The target is a bacterial sugar phosphate isomerase/epimerase, or possibly one domain of it, and the binder is a nanobody.

Target sequence: MPKRKQMLHILKTPTDDLQRTFMYALSLGYSCLQIPLFEMEGEAPDYDELIDLIFDFDEVICWW

Starting nanobody: EVQLVESGGGLVQPGGSLRLSCAASGFIQSILYIGWFRQAPGQEREFVAWIRWFGSPAYYSDSAKGRFTISRDNAKNTVYLQMNSLKPEDTGVYFCAKSSLVSRRGYYYDSWGQGTQVTVSS

Predicted complex (target, then binder):
């Protein structure tokens, strides 16, 4: 079975309407995951897990 | 938003098996982790198992290791908990929960199902 390519969006700040439009356009044809780092509220993410996630995806885009 | 709906609970004898399902709908792009918690009467809700929606990692509580298996079917947006060798101590309401945060700790859960009852008794 063919699998869709996977795209990871890392969000350092809340997105506005223009960014969401770009995310939608870039995401066409992909299985996507969005990671809202801004929701961590001062707690550092588990960086070992984040690195592991990054290497599991075909494309990674960071938004700030 | 994500909606989570559990099913598959019931009454089973000790040593028996059940498979729980959690169907996800809505903004599934926000599901980084999804998994199961349980709550017995008079007890705090406790972690059972998590699975990462992408990739292979699965995580189990000490009480679940060796008896429970978490799995997913991404085409159906569903996660499963296969529970074998059930004990009376496993009795409780089983909740599905998801997180979008890069942390394995439970206080980052941002969506919960309503729960399904599992009863293990003679």
């Amino acid at each position: 079975m063919p699998k869709r390519k996977q795209m990871l969006h890392i969000l350092k700040t809340p997105t506005d309407d223009l960014q969401r439009t770009f995310m939608y356009a870039l995401s066409l044809g992909y299985s996507c995951l969005q990671i809202p780092l801004f929701e961590m509220e001062g707690e550092a993410p588990d960086y070992d897990e984040l690195i592991d996630l990054i290497f599991d995806f075909d494309e990674v885009i960071c938004w700030w | 938003e994500v909606q989570l709906v559990e099913s598959g609970g019931g009454l089973v004898q000790p040593g028996g098996s059940l498979r729980l399902s959690c169907a996800a709908s809505g903004f599934i792009q926000s599901i980084l982790y999804i998994g199961w918690f349980r709550q017995a009467p008079g007890q705090e809700r406790e972690f059972v198992a998590w699975i990462r929606w992408f990739g292979s990692p699965a995580y189990y509580s000490d009480s679940a290791k060796g008896r429970f298996t978490i799995s997913r079917d991404n085409a159906k947006n569903t996660v499963y908990l296969q529970m074998n060798s059930l004990k009376p101590e496993d009795t409780g309401v089983y909740f599905c929960a998801k997180s979008s945060l890069v942390s394995r700790r439970g206080y980052y859960y941002d969506s919960w199902g309503q729960g399904t009852q599992v009863t293990v008794s003679s």

The site combines a largely hydrophobic patch, including target L33, I35, P36, M40 and L53, with acidic residues such as E43, D46, E49, D52 and D56. Numbering runs sequentially along each chain, not by an antibody scheme. All structures and binding effects here are computed predictions, not measurements. Each mutant is built on and compared with the template, meaning the best design so far.

Can I make S99T without worrying about losing binding?

Prediction: Yes, binding should hold steady. Neither serine nor threonine at this CDR3 position keeps a lasting contact with the target. Binder F54 gains contact with target S31 and C32, to no clear benefit, and the starting design remains the template.

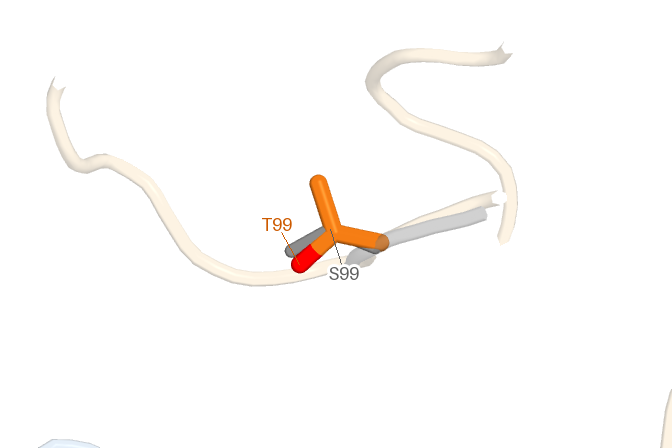
S99T is shown with the old side chain gray and the new one orange; target residues, blue in the close-ups, are too distant to appear here. In every panel, a dashed line is a polar contact in that particular model; the discussion ignores those that don't recur across predictions.

For R52H+S100W+R105K, which way does binding move?

Prediction: Sharply downward. In the template, R52 in CDR2 forms salt bridges with target E49, D52 and D56, while in CDR3, S100 rests against target P36 and R105 grazes target E43. The mutant cannot be placed reliably on the target. Lost charge at 52 or added bulk at 100 could be responsible, but the effects are not separated.

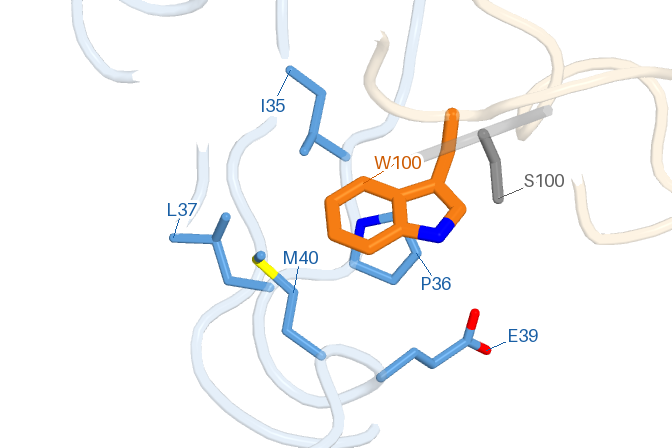
S100W is shown with target I35, P36, L37, E39 and M40.

Is Y33R+L101G+R104K expected to bind more strongly or more weakly?

Prediction: Neither; about equally. In CDR1, arginine at 33 replaces a hydrogen bond to target E49 with a salt bridge. In CDR3, glycine gives up L101's contacts with target E39 and M40, while K104 meets target D46 more fully than the arginine does. Gains and losses may cancel, and the template stays as it is.

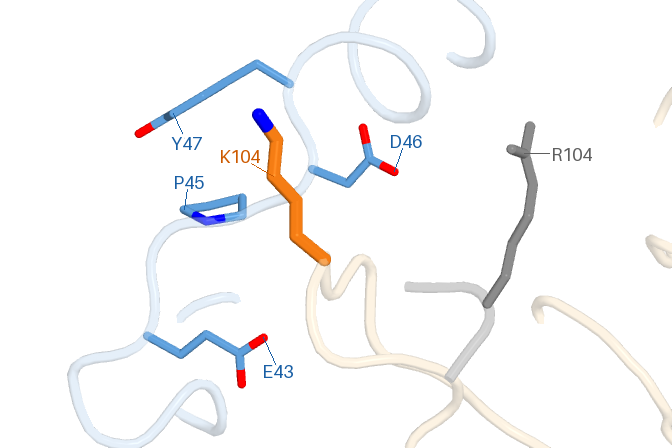
R104K is shown near target E43, P45, D46 and Y47, with the old binder laid onto the new pose.

How does S100L stack up against the template?

Prediction: Behind it. The binder's small serine lies against target P36, and with leucine there the complex has no dependable arrangement. This suggests that the position has little room for a larger side chain.

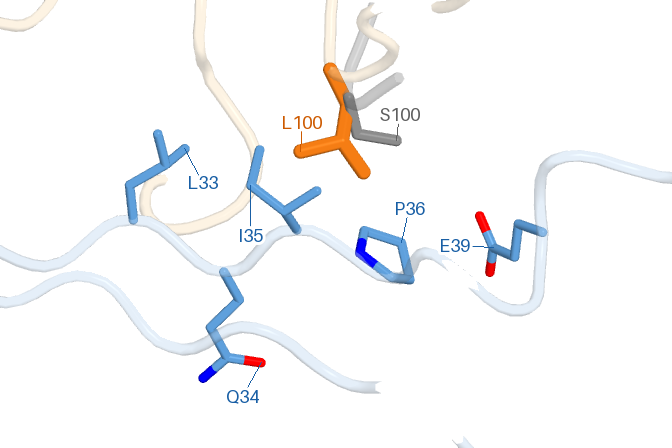
S100L is shown with target L33, Q34, I35, P36 and E39.

Does V102P improve binding, or is it a liability?

Prediction: It improves binding. Valine at this CDR3 position contacts target I35, D46, E49 and L50. Proline keeps I35 and the backbone hydrogen bond with D46, trading the other packing for target L37, and neighbouring binder L101 gains target P36. The proline ring restricts the backbone and may hold the loop in a shape that suits the hydrophobic patch. V102P enters the template.

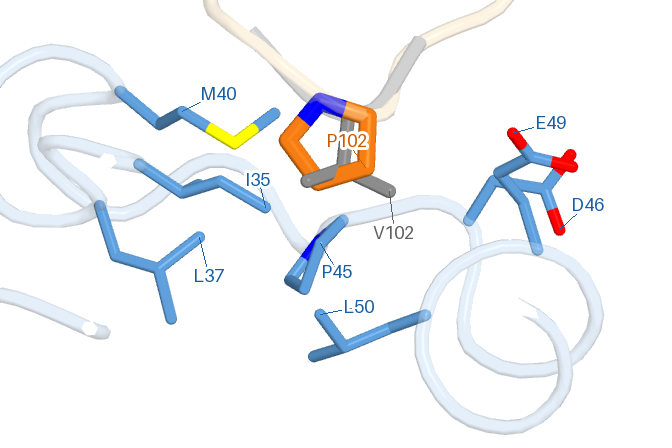
V102P is shown among target I35, L37, M40, D46, E49 and L50.

Can I introduce L101I without giving up binding?

Prediction: No, binding likely drops. Binder L101 spans target P36, E39 and M40, whereas isoleucine reaches only M40. The two are similarly hydrophobic, so the likely cause is shape: isoleucine branches closer to the backbone and seems to cover this surface less well.

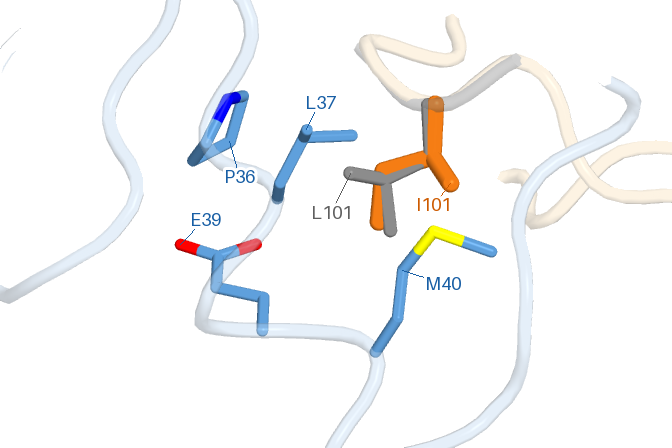
L101I is shown with target P36, L37, E39 and M40.

In which direction does L32I shift binding?

Prediction: Steeply downward. L32 in CDR1 nestles against target L33 and L53, and the mutant has no trustworthy modelled placement. So large a loss from an isomer suggests that this hydrophobic spot is selective for side-chain shape.

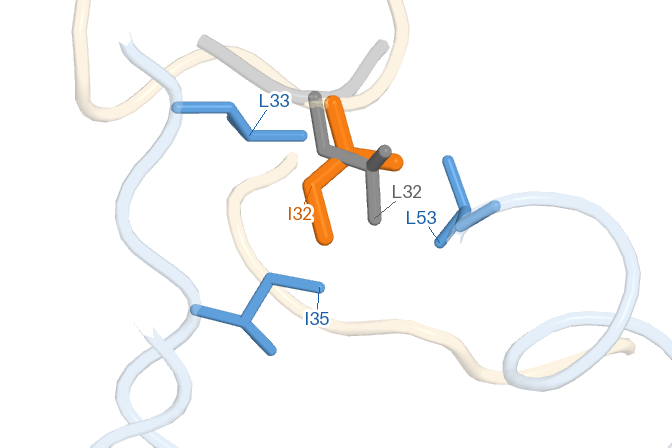
L32I is shown with target L33, I35 and L53.

Which word fits the binding of R52Y+S103K+Y108R, stronger or weaker?

Prediction: Weaker. Binder Y52 hydrogen-bonds to target E49 but lacks the arginine's salt bridges with target E49 and D56 and its contact with L53. In CDR3, K103 reaches target M40, A44 and E49, while R108 trades target M40 and E43 for a salt bridge with E41 and a hydrogen bond to the E39 backbone. The new contacts may not repay the loss of R52, though no single edit can be blamed.

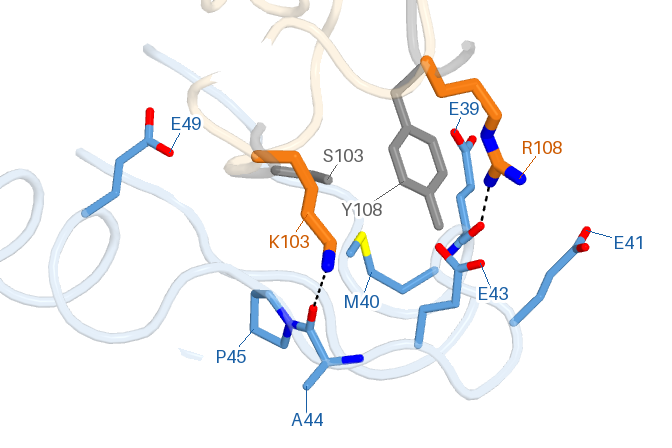
Y108R and S103K are shown with target E39, M40, E41, E43, A44 and E49.

Where does P57L+R105S+Y108A stand relative to the template?

Prediction: Far behind it. Binder P57 in CDR2 makes no lasting target contact, but in this template R105 forms a salt bridge with target E43, and Y108 hydrogen-bonds to E43 and leans on target M40. The mutant's placement is uncertain. Shortening both CDR3 side chains plausibly removes that grip, although replacing the proline could also disturb CDR2.

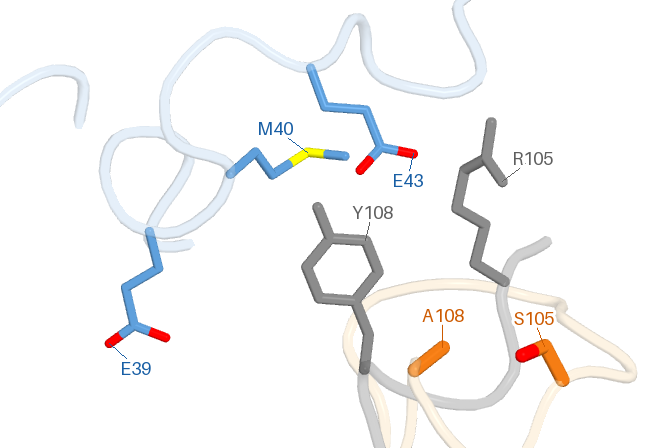
Y108A and R105S are shown near target E39, M40 and E43, with the mutant laid onto the template's pose.

Is L32W a help to binding or a liability?

Prediction: It is a serious liability. Tryptophan replaces the binder leucine that meets target L33 and L53, and no reliable complex emerges. The indole ring is probably too large, which agrees with L32I in pointing to a close fit around leucine.

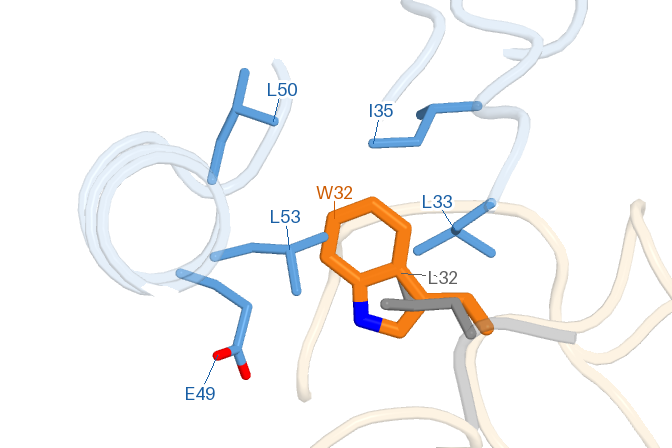
L32W is shown with target L33, I35, E49, L50 and L53.

Can I order S100Y and expect to keep binding?

Prediction: No, binding likely drops a long way. An aromatic ring replaces the binder serine beside target P36, and the nanobody cannot be positioned with confidence. As with leucine and tryptophan here, crowding is a reasonable explanation.

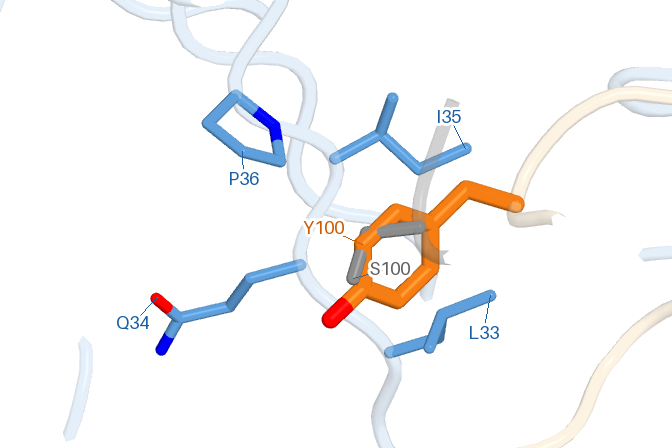
S100Y is shown with target L33, Q34, I35 and P36.

For P102V+R104K+Y107D, what is the direction of any change in binding?

Prediction: Downward. Returning to valine restores its earlier contacts but gives up target L37, and binder L101 loses target P36. Further along CDR3, R104's salt bridge with target D46 and Y107's hydrogen bond to target E43 both disappear. Valine already ranks below proline on its own, so it probably explains part of the decline; the share of the other edits is unknown.

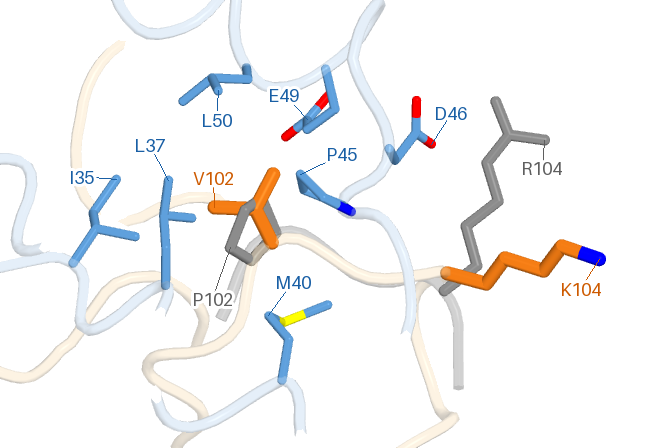
P102V and R104K are shown with target I35, L37, P45, D46, E49 and L50.

Does R52Y+Y107R+Y108E make binding stronger or weaker?

Prediction: Much weaker. In the template, binder R52 pairs with target E49 and D56, and both CDR3 tyrosines hydrogen-bond to target E43. The mutant settles into no convincing position. Removing the positive charge at 52 and putting a glutamate near target E43 could each be costly on this acidic surface, but their effects cannot be told apart.

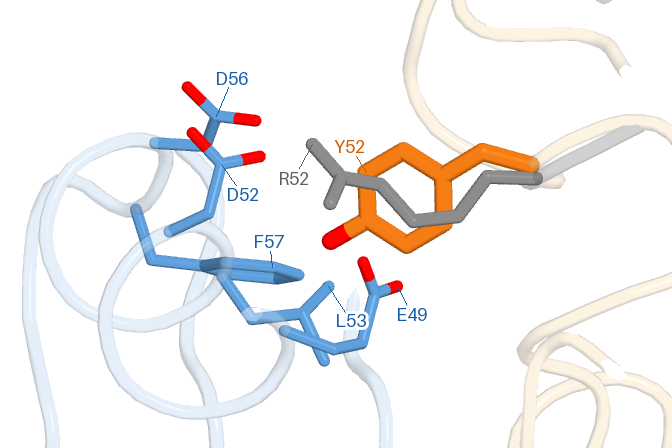
R52Y is shown near target E49, D52, L53, D56 and F57, with the mutant laid onto the template's pose.

How does S56D compare with the template on binding?

Prediction: Roughly level. Binder position 56 in CDR2 has no persistent target contact as serine or aspartate, which may be why an extra negative charge is tolerated despite the acidic site. Binder P102 picks up target M40 without changing the ranking, and the edit is not kept.

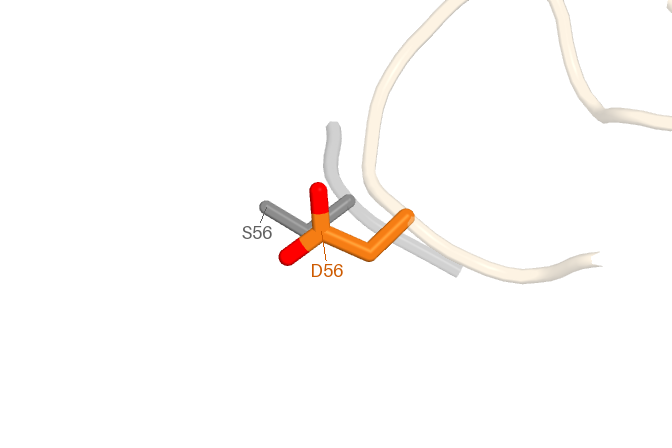
S56D is shown, with no target residue close enough to be drawn.

Does Y33R improve binding, or does it work against it?

Prediction: It improves binding. The CDR1 tyrosine rests on target E49 and hydrogen-bonds to it, whereas arginine forms a salt bridge with the same glutamate. Binder Q29 also gains a hydrogen bond to target Q34. A positive partner probably suits E49 better than a neutral one, a benefit that the accompanying edits may mask in Y33R+L101G+R104K. Y33R joins V102P in the template.

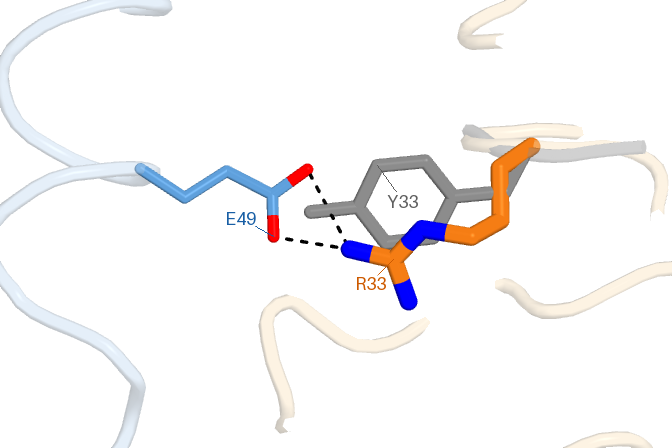
Y33R is shown with target E49.

Can I make F27L+S103N+Y108K without sacrificing binding?

Prediction: Yes, binding should improve. In CDR3, S103 only brushes the target, while asparagine makes a hydrogen bond to target E43. The other edits shed contacts: L27 in CDR1 loses the phenylalanine's contact with target Q34, and K108 only skims E43, where the tyrosine packs and hydrogen-bonds with both target M40 and E43. Lysine's charge may still suit the acidic surroundings, but the contacts alone do not explain the gain. All three edits enter the template.

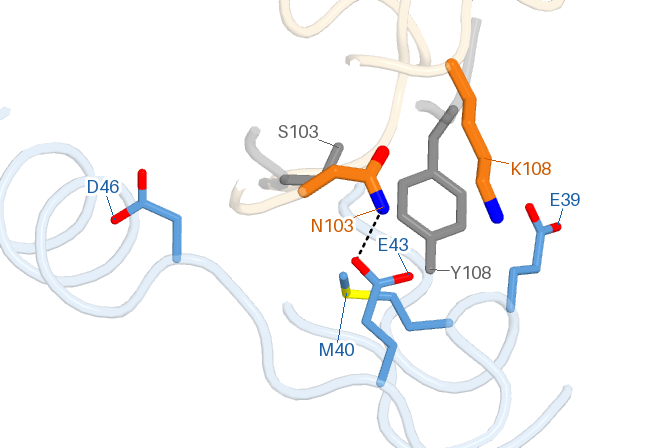
S103N and Y108K are shown with target E39, M40, E43 and D46.

Which way does N103S move binding?

Prediction: Downward. This restores the binder's serine while keeping L27 and K108, so it isolates position 103 and supports a contribution from asparagine. Both side chains hydrogen-bond to target E43 here, and binder S100 even regains target P36, so the contacts leave the loss unexplained. The longer amide may reach the glutamate with better geometry.

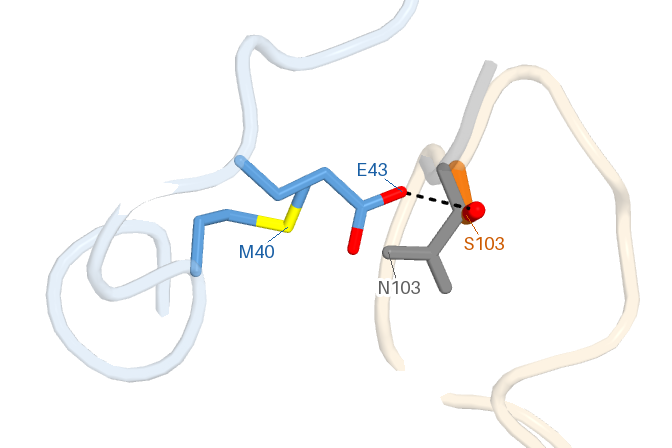
N103S is shown with target M40 and E43.

Is binding stronger or weaker with R33S?

Prediction: Much weaker. Binder R33's salt bridge with target E49 disappears, and serine makes no lasting contact in its place. Binder N103 also loses its hydrogen bond to target E43, although binder L32 and S100 regain target L33 and P36, respectively. Together with the tyrosine result, this suggests that position 33 needs enough length to reach E49 and does best with a positive charge.

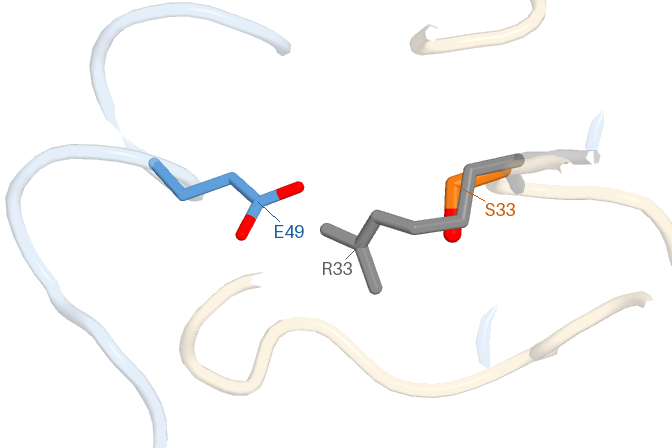
R33S is shown with target E49.

The best design overall carries F27L+Y33R+V102P+S103N+Y108K. It is predicted to bind far better than the starting nanobody, and its interface is modelled with confidence.

Final nanobody: EVQLVESGGGLVQPGGSLRLSCAASGLIQSILRIGWFRQAPGQEREFVAWIRWFGSPAYYSDSAKGRFTISRDNAKNTVYLQMNSLKPEDTGVYFCAKSSLPNRRGYKYDSWGQGTQVTVSS

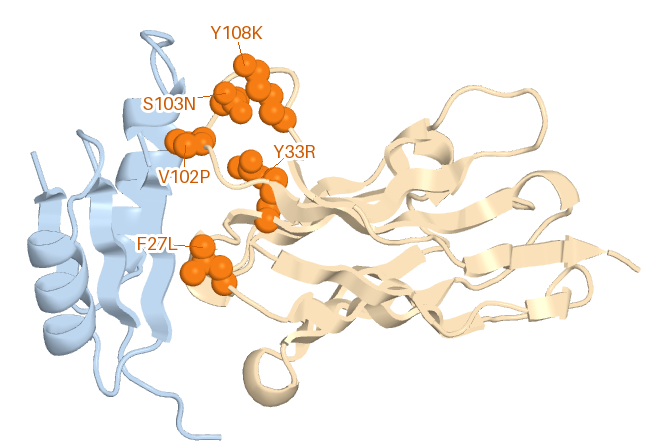
The final complex is shown with the target in pale blue, the binder in pale orange and the side chains that differ from the start as orange spheres.

What does this target want from a binder?

The predictions favor closely fitting side chains on the hydrophobic patch, with positive or hydrogen-bonding partners for the acidic residues beside it. On the patch, that means leucine at binder 32 against target L53, leucine at 101 across target P36, E39 and M40, and proline at 102 against target I35, L37, M40 and L50. Binder Q29 and F54 also contact the target's strands, though neither is varied.

For the acidic residues, the predictions favor arginine at binder 33, paired with target E49, and asparagine at 103, hydrogen-bonded to target E43. Binder R52, which pairs with target E49 and D52 in the final design, also looks worth keeping, although it is only ever replaced alongside other edits.

They disfavor bulky side chains at binder 100, isoleucine or tryptophan at 32, isoleucine at 101, and serine at 33 or 103. Even a swap between isomers can cost predicted binding where the fit is close, while the small changes at binder 56 and 99, which make no lasting target contact, have little effect.